Side-chain changes in a nanobody against an Anaerovibrio lipolyticus nucleotidyltransferase family protein

The site on this nucleotidyltransferase family protein posed a mixed chemical problem: its helices carried acidic side chains, which are costly to strip of water, beside aromatic rings, which benefit from burial. All structures and binding effects described here were computed, not measured.

Target sequence: MNEYFIKLKNFTLDFWQDSDVRIYLFGSWARGEARQSSDVDIAIESKSGVYIDSALEYKVNEFREALDNSDIIYIVDVVYMGMAAECLRSSIHQEGILWKS

Starting nanobody (VHH): QVQLVETGGGLVQAGGSLRLSCVASGGTSSIFAVGWFRQAPGKERDFVAGISISSGRAYYQDSVKGRFTISRDNAKNTVYLQMNSLKPEDTAVYYCKASVRRSSGTYGTSDVWGRGTLVTVSS

Numbering runs sequentially along each chain, without an antibody scheme. Residues belong to the nanobody unless marked as the target's. Each round modified the current lead, initially the starting nanobody.

1. Ser99→Glu replaced a CDR3 serine that hydrogen-bonded to target Glu62. Predicted binding was reduced. The new carboxylate lay against that same glutamate, probably exchanging a hydrogen bond for charge repulsion.

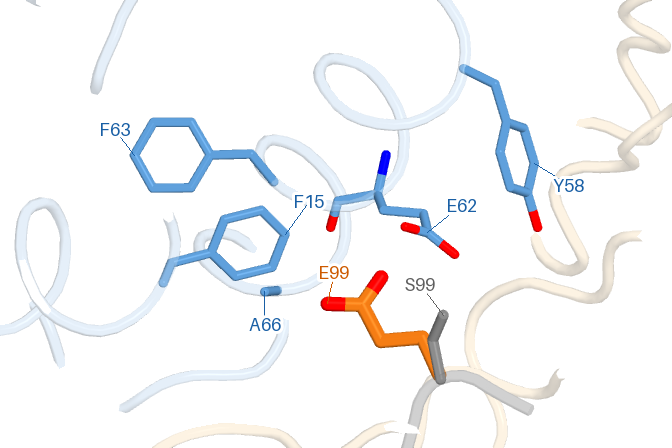
Ser99→Glu near target Phe15 and Glu62, with the old side chain gray, the new one orange and target residues blue. The close-ups each come from a single predicted structure, whose polar contacts are dashed; only those that persist from model to model count as bonds in the text.

2. Tyr107→Leu removed a CDR3 ring resting on target Lys7, Asn10 and Phe11. Predicted binding was essentially unchanged. Leucine retained only target Phe11, suggesting that the other contacts contributed little.

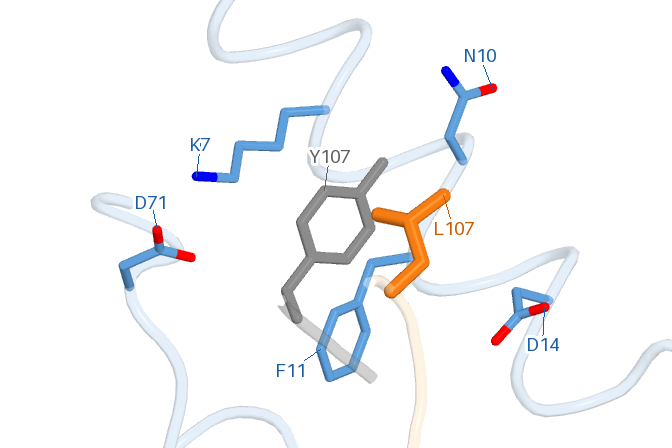
Tyr107→Leu near target Lys7, Asn10 and Phe11.

3. Gly35→Ser, Arg102→Ser and Tyr107→Asp were combined. The Gly35 backbone in CDR1 hydrogen-bonded to target Tyr58, Arg102 in CDR3 had no stable partner, and Tyr107 covered the patch around target Phe11. Computed binding fell sharply. No reliable complex was obtained, and the responsible mutation could not be identified.

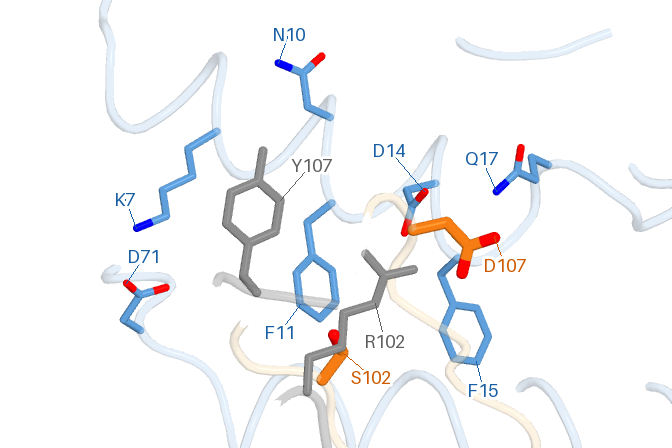
Tyr107→Asp and Arg102→Ser, laid onto the earlier pose, near target Phe11 and Asp14.

4. Ala33→Thr, Ser54→Lys and Arg101→Asn altered CDR1, CDR2 and CDR3, respectively. Ala33 had contacted target Tyr58, Ser54 had grazed target Glu65, and Arg101 had hydrogen-bonded to target Asn69. The combination came out ahead in the prediction and became the current lead. Thr33 lay against target Glu62 and Glu65, while Lys54 and Asn101 only brushed target Asn69. Threonine's polarity may have suited the glutamates, and a repulsive approach of Asp111 to target Glu62 disappeared, but no mutation was tested separately.

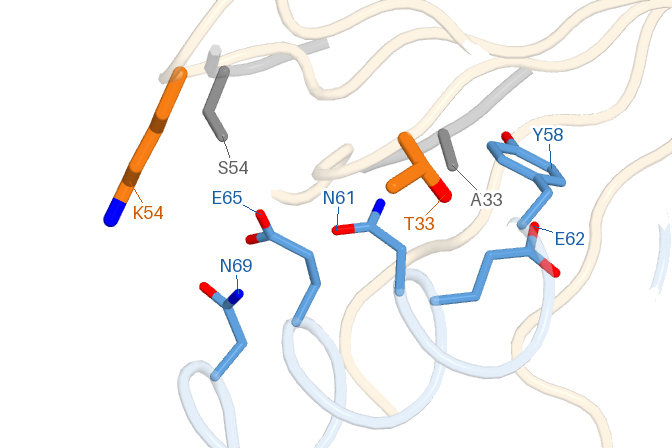
Ala33→Thr and Ser54→Lys near target Tyr58, Glu62, Glu65 and Asn69.

5. Ser99→Leu removed the hydroxyl bonded to target Glu62. Predicted binding was improved, and the mutation was carried forward. Leucine spanned target Phe15 and Glu62, and burying this nonpolar surface probably outweighed the lost hydrogen bond.

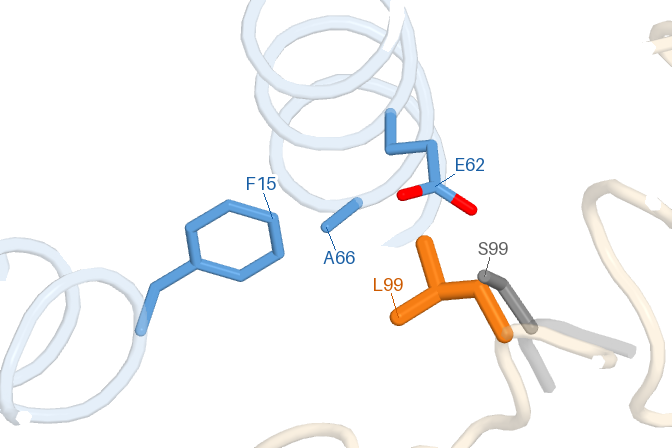
Ser99→Leu near target Phe15, Glu62 and Ala66.

6. Ile51→Leu and Lys54→Gln changed CDR2 residues that grazed target Tyr58 and Asn69, respectively, while Leu99→Ser removed the leucine on target Phe15. The calculation strongly disfavored the set. Leu51 remained marginal, Gln54 had no lasting contact, and Ser99 regained its bond to target Glu62. Uncovering target Phe15 was a plausible cause, given round 5, although the other mutations may have contributed.

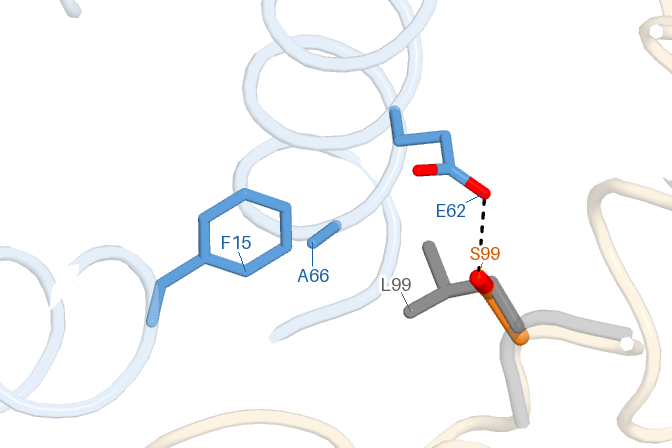
Leu99→Ser near target Phe15, Glu62 and Ala66.

7. Gly50→Ala added a methyl group where CDR2 just reached target Tyr58. Computed binding went down steeply. Alanine pressed on that tyrosine, which lost its hydrogen bond to the Val34 backbone. The ring probably needed the space that glycine left open.

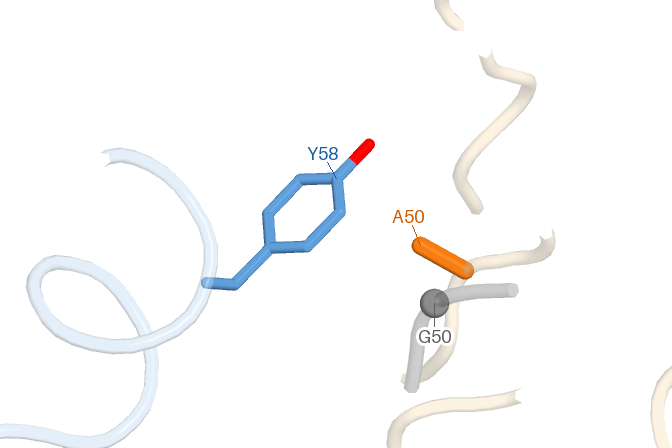
Gly50→Ala beside target Tyr58.

8. Gly35→His, Ser52→Pro and Arg102→His were made together. Gly35 bonded through its backbone to target Tyr58, Ser52 in CDR2 hydrogen-bonded to target Glu65, and Arg102 now formed a salt bridge with target Asp14. The variant came out far behind in the prediction and could not be placed reliably. Crowding by His35 and loss of the serine hydroxyl were both possible causes.

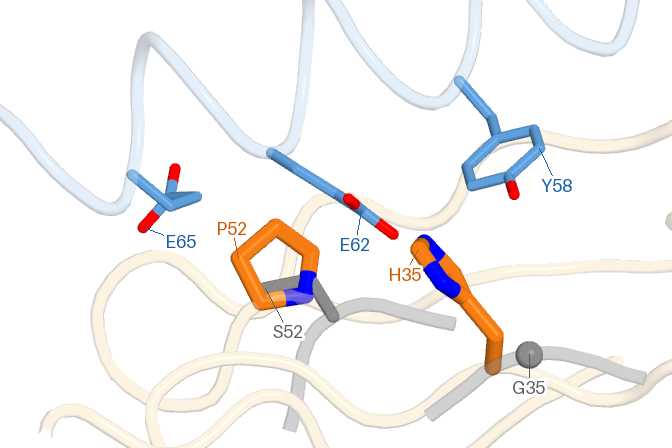
Gly35→His and Ser52→Pro near target Tyr58, Glu62 and Glu65.

9. Gly35→Phe changed only the glycine whose backbone bonded to target Tyr58. Predicted binding was greatly reduced, with no well-defined binding mode. Together with rounds 3 and 8, this suggested little room for a side chain here.

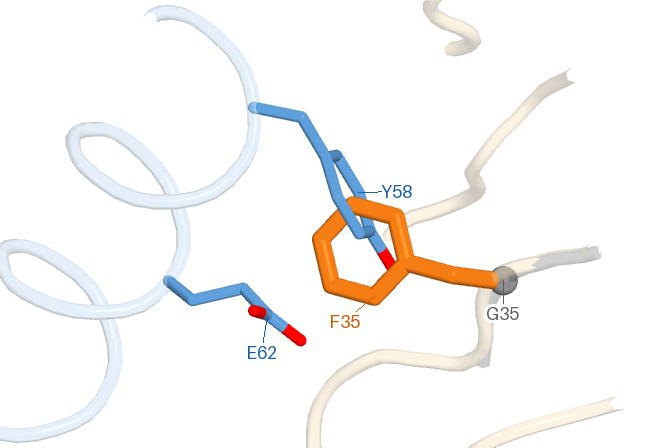
Gly35→Phe, laid onto the earlier pose, near target Tyr58 and Glu62.

10. Gly108→Val enlarged a CDR3 residue that skimmed target Phe11. The calculation showed no clear preference, so glycine was kept. Valine reached target Asp14, a charged partner likely to offer a nonpolar group little.

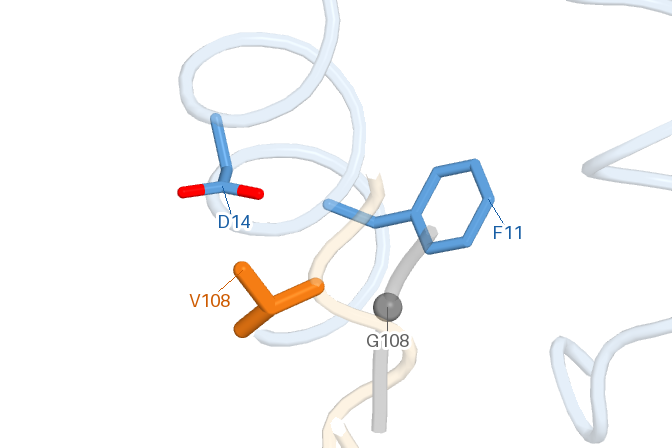
Gly108→Val near target Phe11 and Asp14.

11. Tyr107→Phe deleted the hydroxyl from a ring then contacting target Phe11 and Asp71. Computed binding stayed about level, and tyrosine was retained. Phenylalanine met target Lys7, Phe11 and Ile72, so the hydroxyl appeared dispensable.

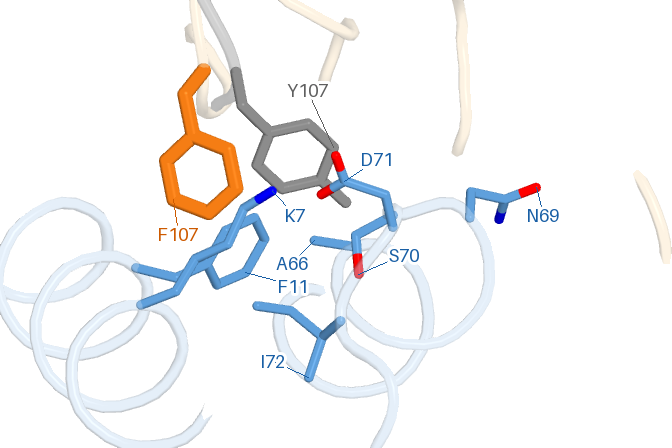
Tyr107→Phe near target Lys7, Phe11, Asp71 and Ile72.

12. Thr33→Met replaced a residue that by then hydrogen-bonded to target Tyr58 and Glu62. Predicted binding was about the same, and the current lead stood. Methionine lay across target Tyr58, Glu62 and Glu65, where broader packing may have offset the lost bonds.

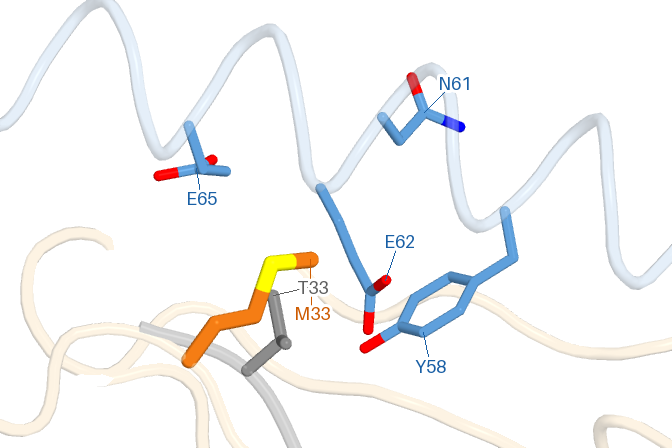
Thr33→Met near target Tyr58, Glu62 and Glu65.

13. Arg102→Ser removed the charge paired with target Asp14. The variant roughly tied in the prediction and was not adopted. Serine found no partner, while Tyr59 and Tyr60 regained contacts with target Glu57 and target Ser54. Either these compensated or the salt bridge was worth little.

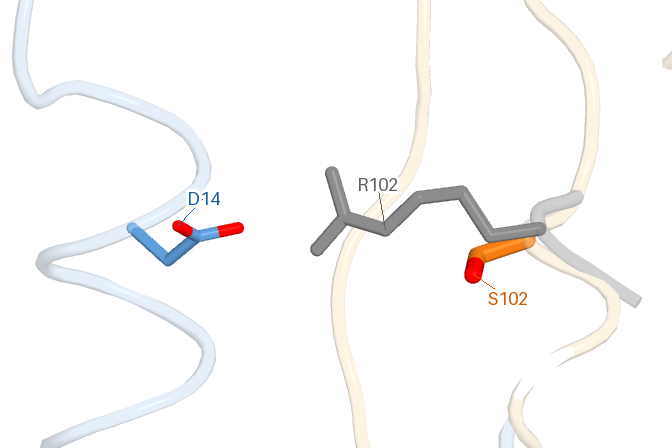
Arg102→Ser beside target Asp14.

14. Lys97→Tyr replaced the CDR3 lysine that formed a salt bridge with target Glu62. Computed binding dropped markedly. Tyrosine contacted and hydrogen-bonded to the same glutamate, which suggested that a neutral donor could not substitute for the positive charge.

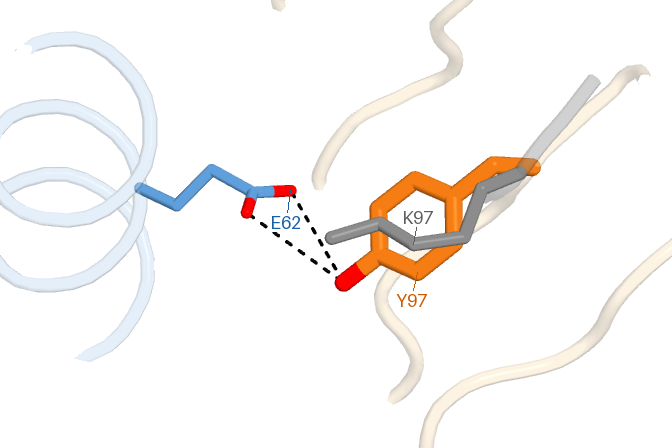
Lys97→Tyr beside target Glu62.

15. Asn101→Arg restored the starting residue at a position then lacking a stable target contact. The calculation favored it, and it joined the current lead. Arginine also had no persistent partner, so direct contacts did not explain the gain. Longer-range attraction to the acidic site may have helped, as may a new hydrogen bond from Tyr59 to target Glu65.

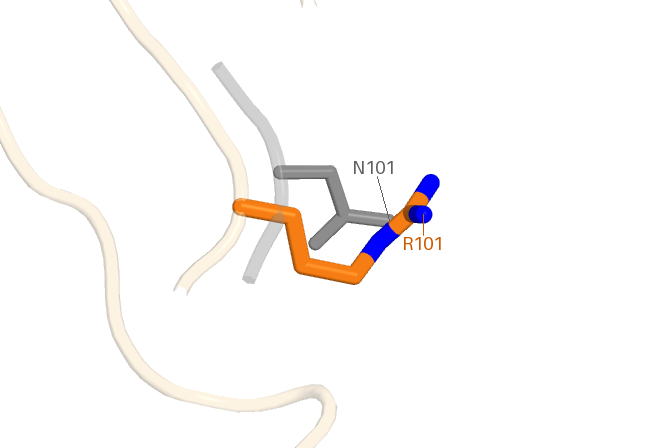
Asn101→Arg, with no target residue near enough to be drawn.

16. Phe32→Leu, Gly50→Leu and Gly108→Pro were combined. Phe32 in CDR1 rested on target Asn69, and the glycines lightly touched target Tyr58 and Asp14, respectively. Predicted binding was severely reduced. Leu32 met target Ala66 and Asn69, Pro108 lost contact, and Leu50 pressed on target Tyr58, Asn61 and Glu62, while Thr33 separated from target Glu62. Crowding at position 50 would agree with round 7, but was not isolated here.

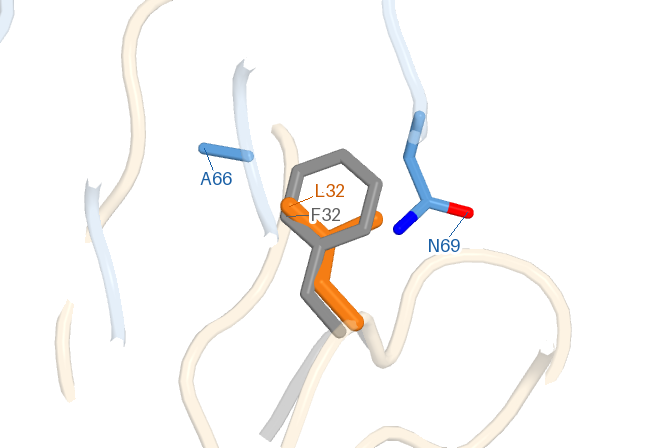
Phe32→Leu near target Ala66 and Asn69.

17. Tyr59→Asn shortened a CDR2 residue that lay on target Tyr58 and Asn61 and hydrogen-bonded to target Glu65. It came out behind in the prediction. Asparagine still touched target Tyr58 and bonded to target Asn61, but the bond to target Glu65 was lost, as was that from framework Gln61 to target Ser54. The ring's reach and surface probably both mattered.

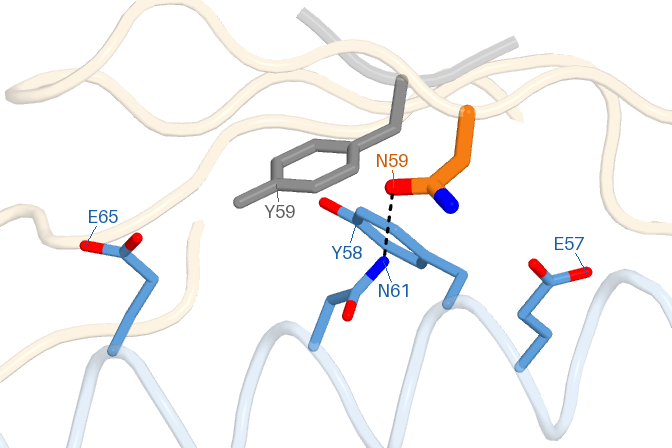
Tyr59→Asn near target Tyr58, Asn61 and Glu65.

The best design came from round 15 and differed from the start by Ala33→Thr, Ser54→Lys and Ser99→Leu. Its predicted binding was greatly improved over the starting nanobody, and its interface was modelled with confidence.

Final sequence: QVQLVETGGGLVQAGGSLRLSCVASGGTSSIFTVGWFRQAPGKERDFVAGISIKSGRAYYQDSVKGRFTISRDNAKNTVYLQMNSLKPEDTAVYYCKALVRRSSGTYGTSDVWGRGTLVTVSS

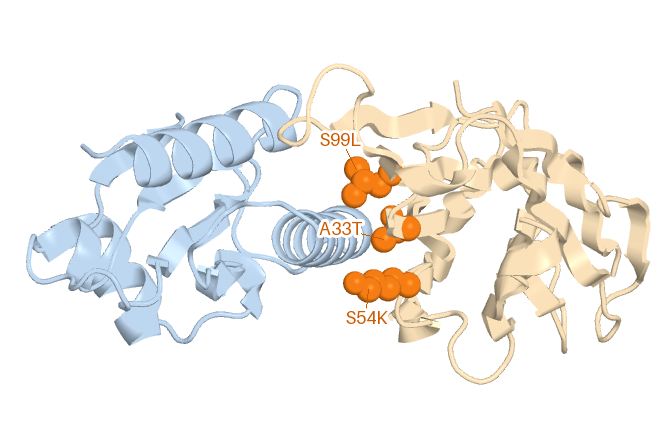
The final complex, with the target pale blue, the nanobody pale orange and side chains that differ from the start as orange spheres.

Overall, the predictions favored an interface built around target Tyr58, Glu62 and Phe15. Target Tyr58 was best accommodated by glycines at nanobody positions 35 and 50, with aromatic packing from Tyr59 and the unmutated framework residues Phe37 and Phe47. Target Glu62 was best paired with a positive charge at position 97, and target Phe15 with nonpolar leucine at 99. Arginine was preferred to asparagine at 101, and the hydroxyls of Ser52 and Tyr59 engaged target Glu65.

The calculation was more tolerant elsewhere on the nanobody, accepting threonine or methionine at 33, arginine or serine at 102, tyrosine, phenylalanine or leucine at 107, and glycine or valine at 108. It argued against added bulk at 35 or 50, an acid at 99, a short side chain at 59 and loss of the charge at 97, even when the replacement made new contacts.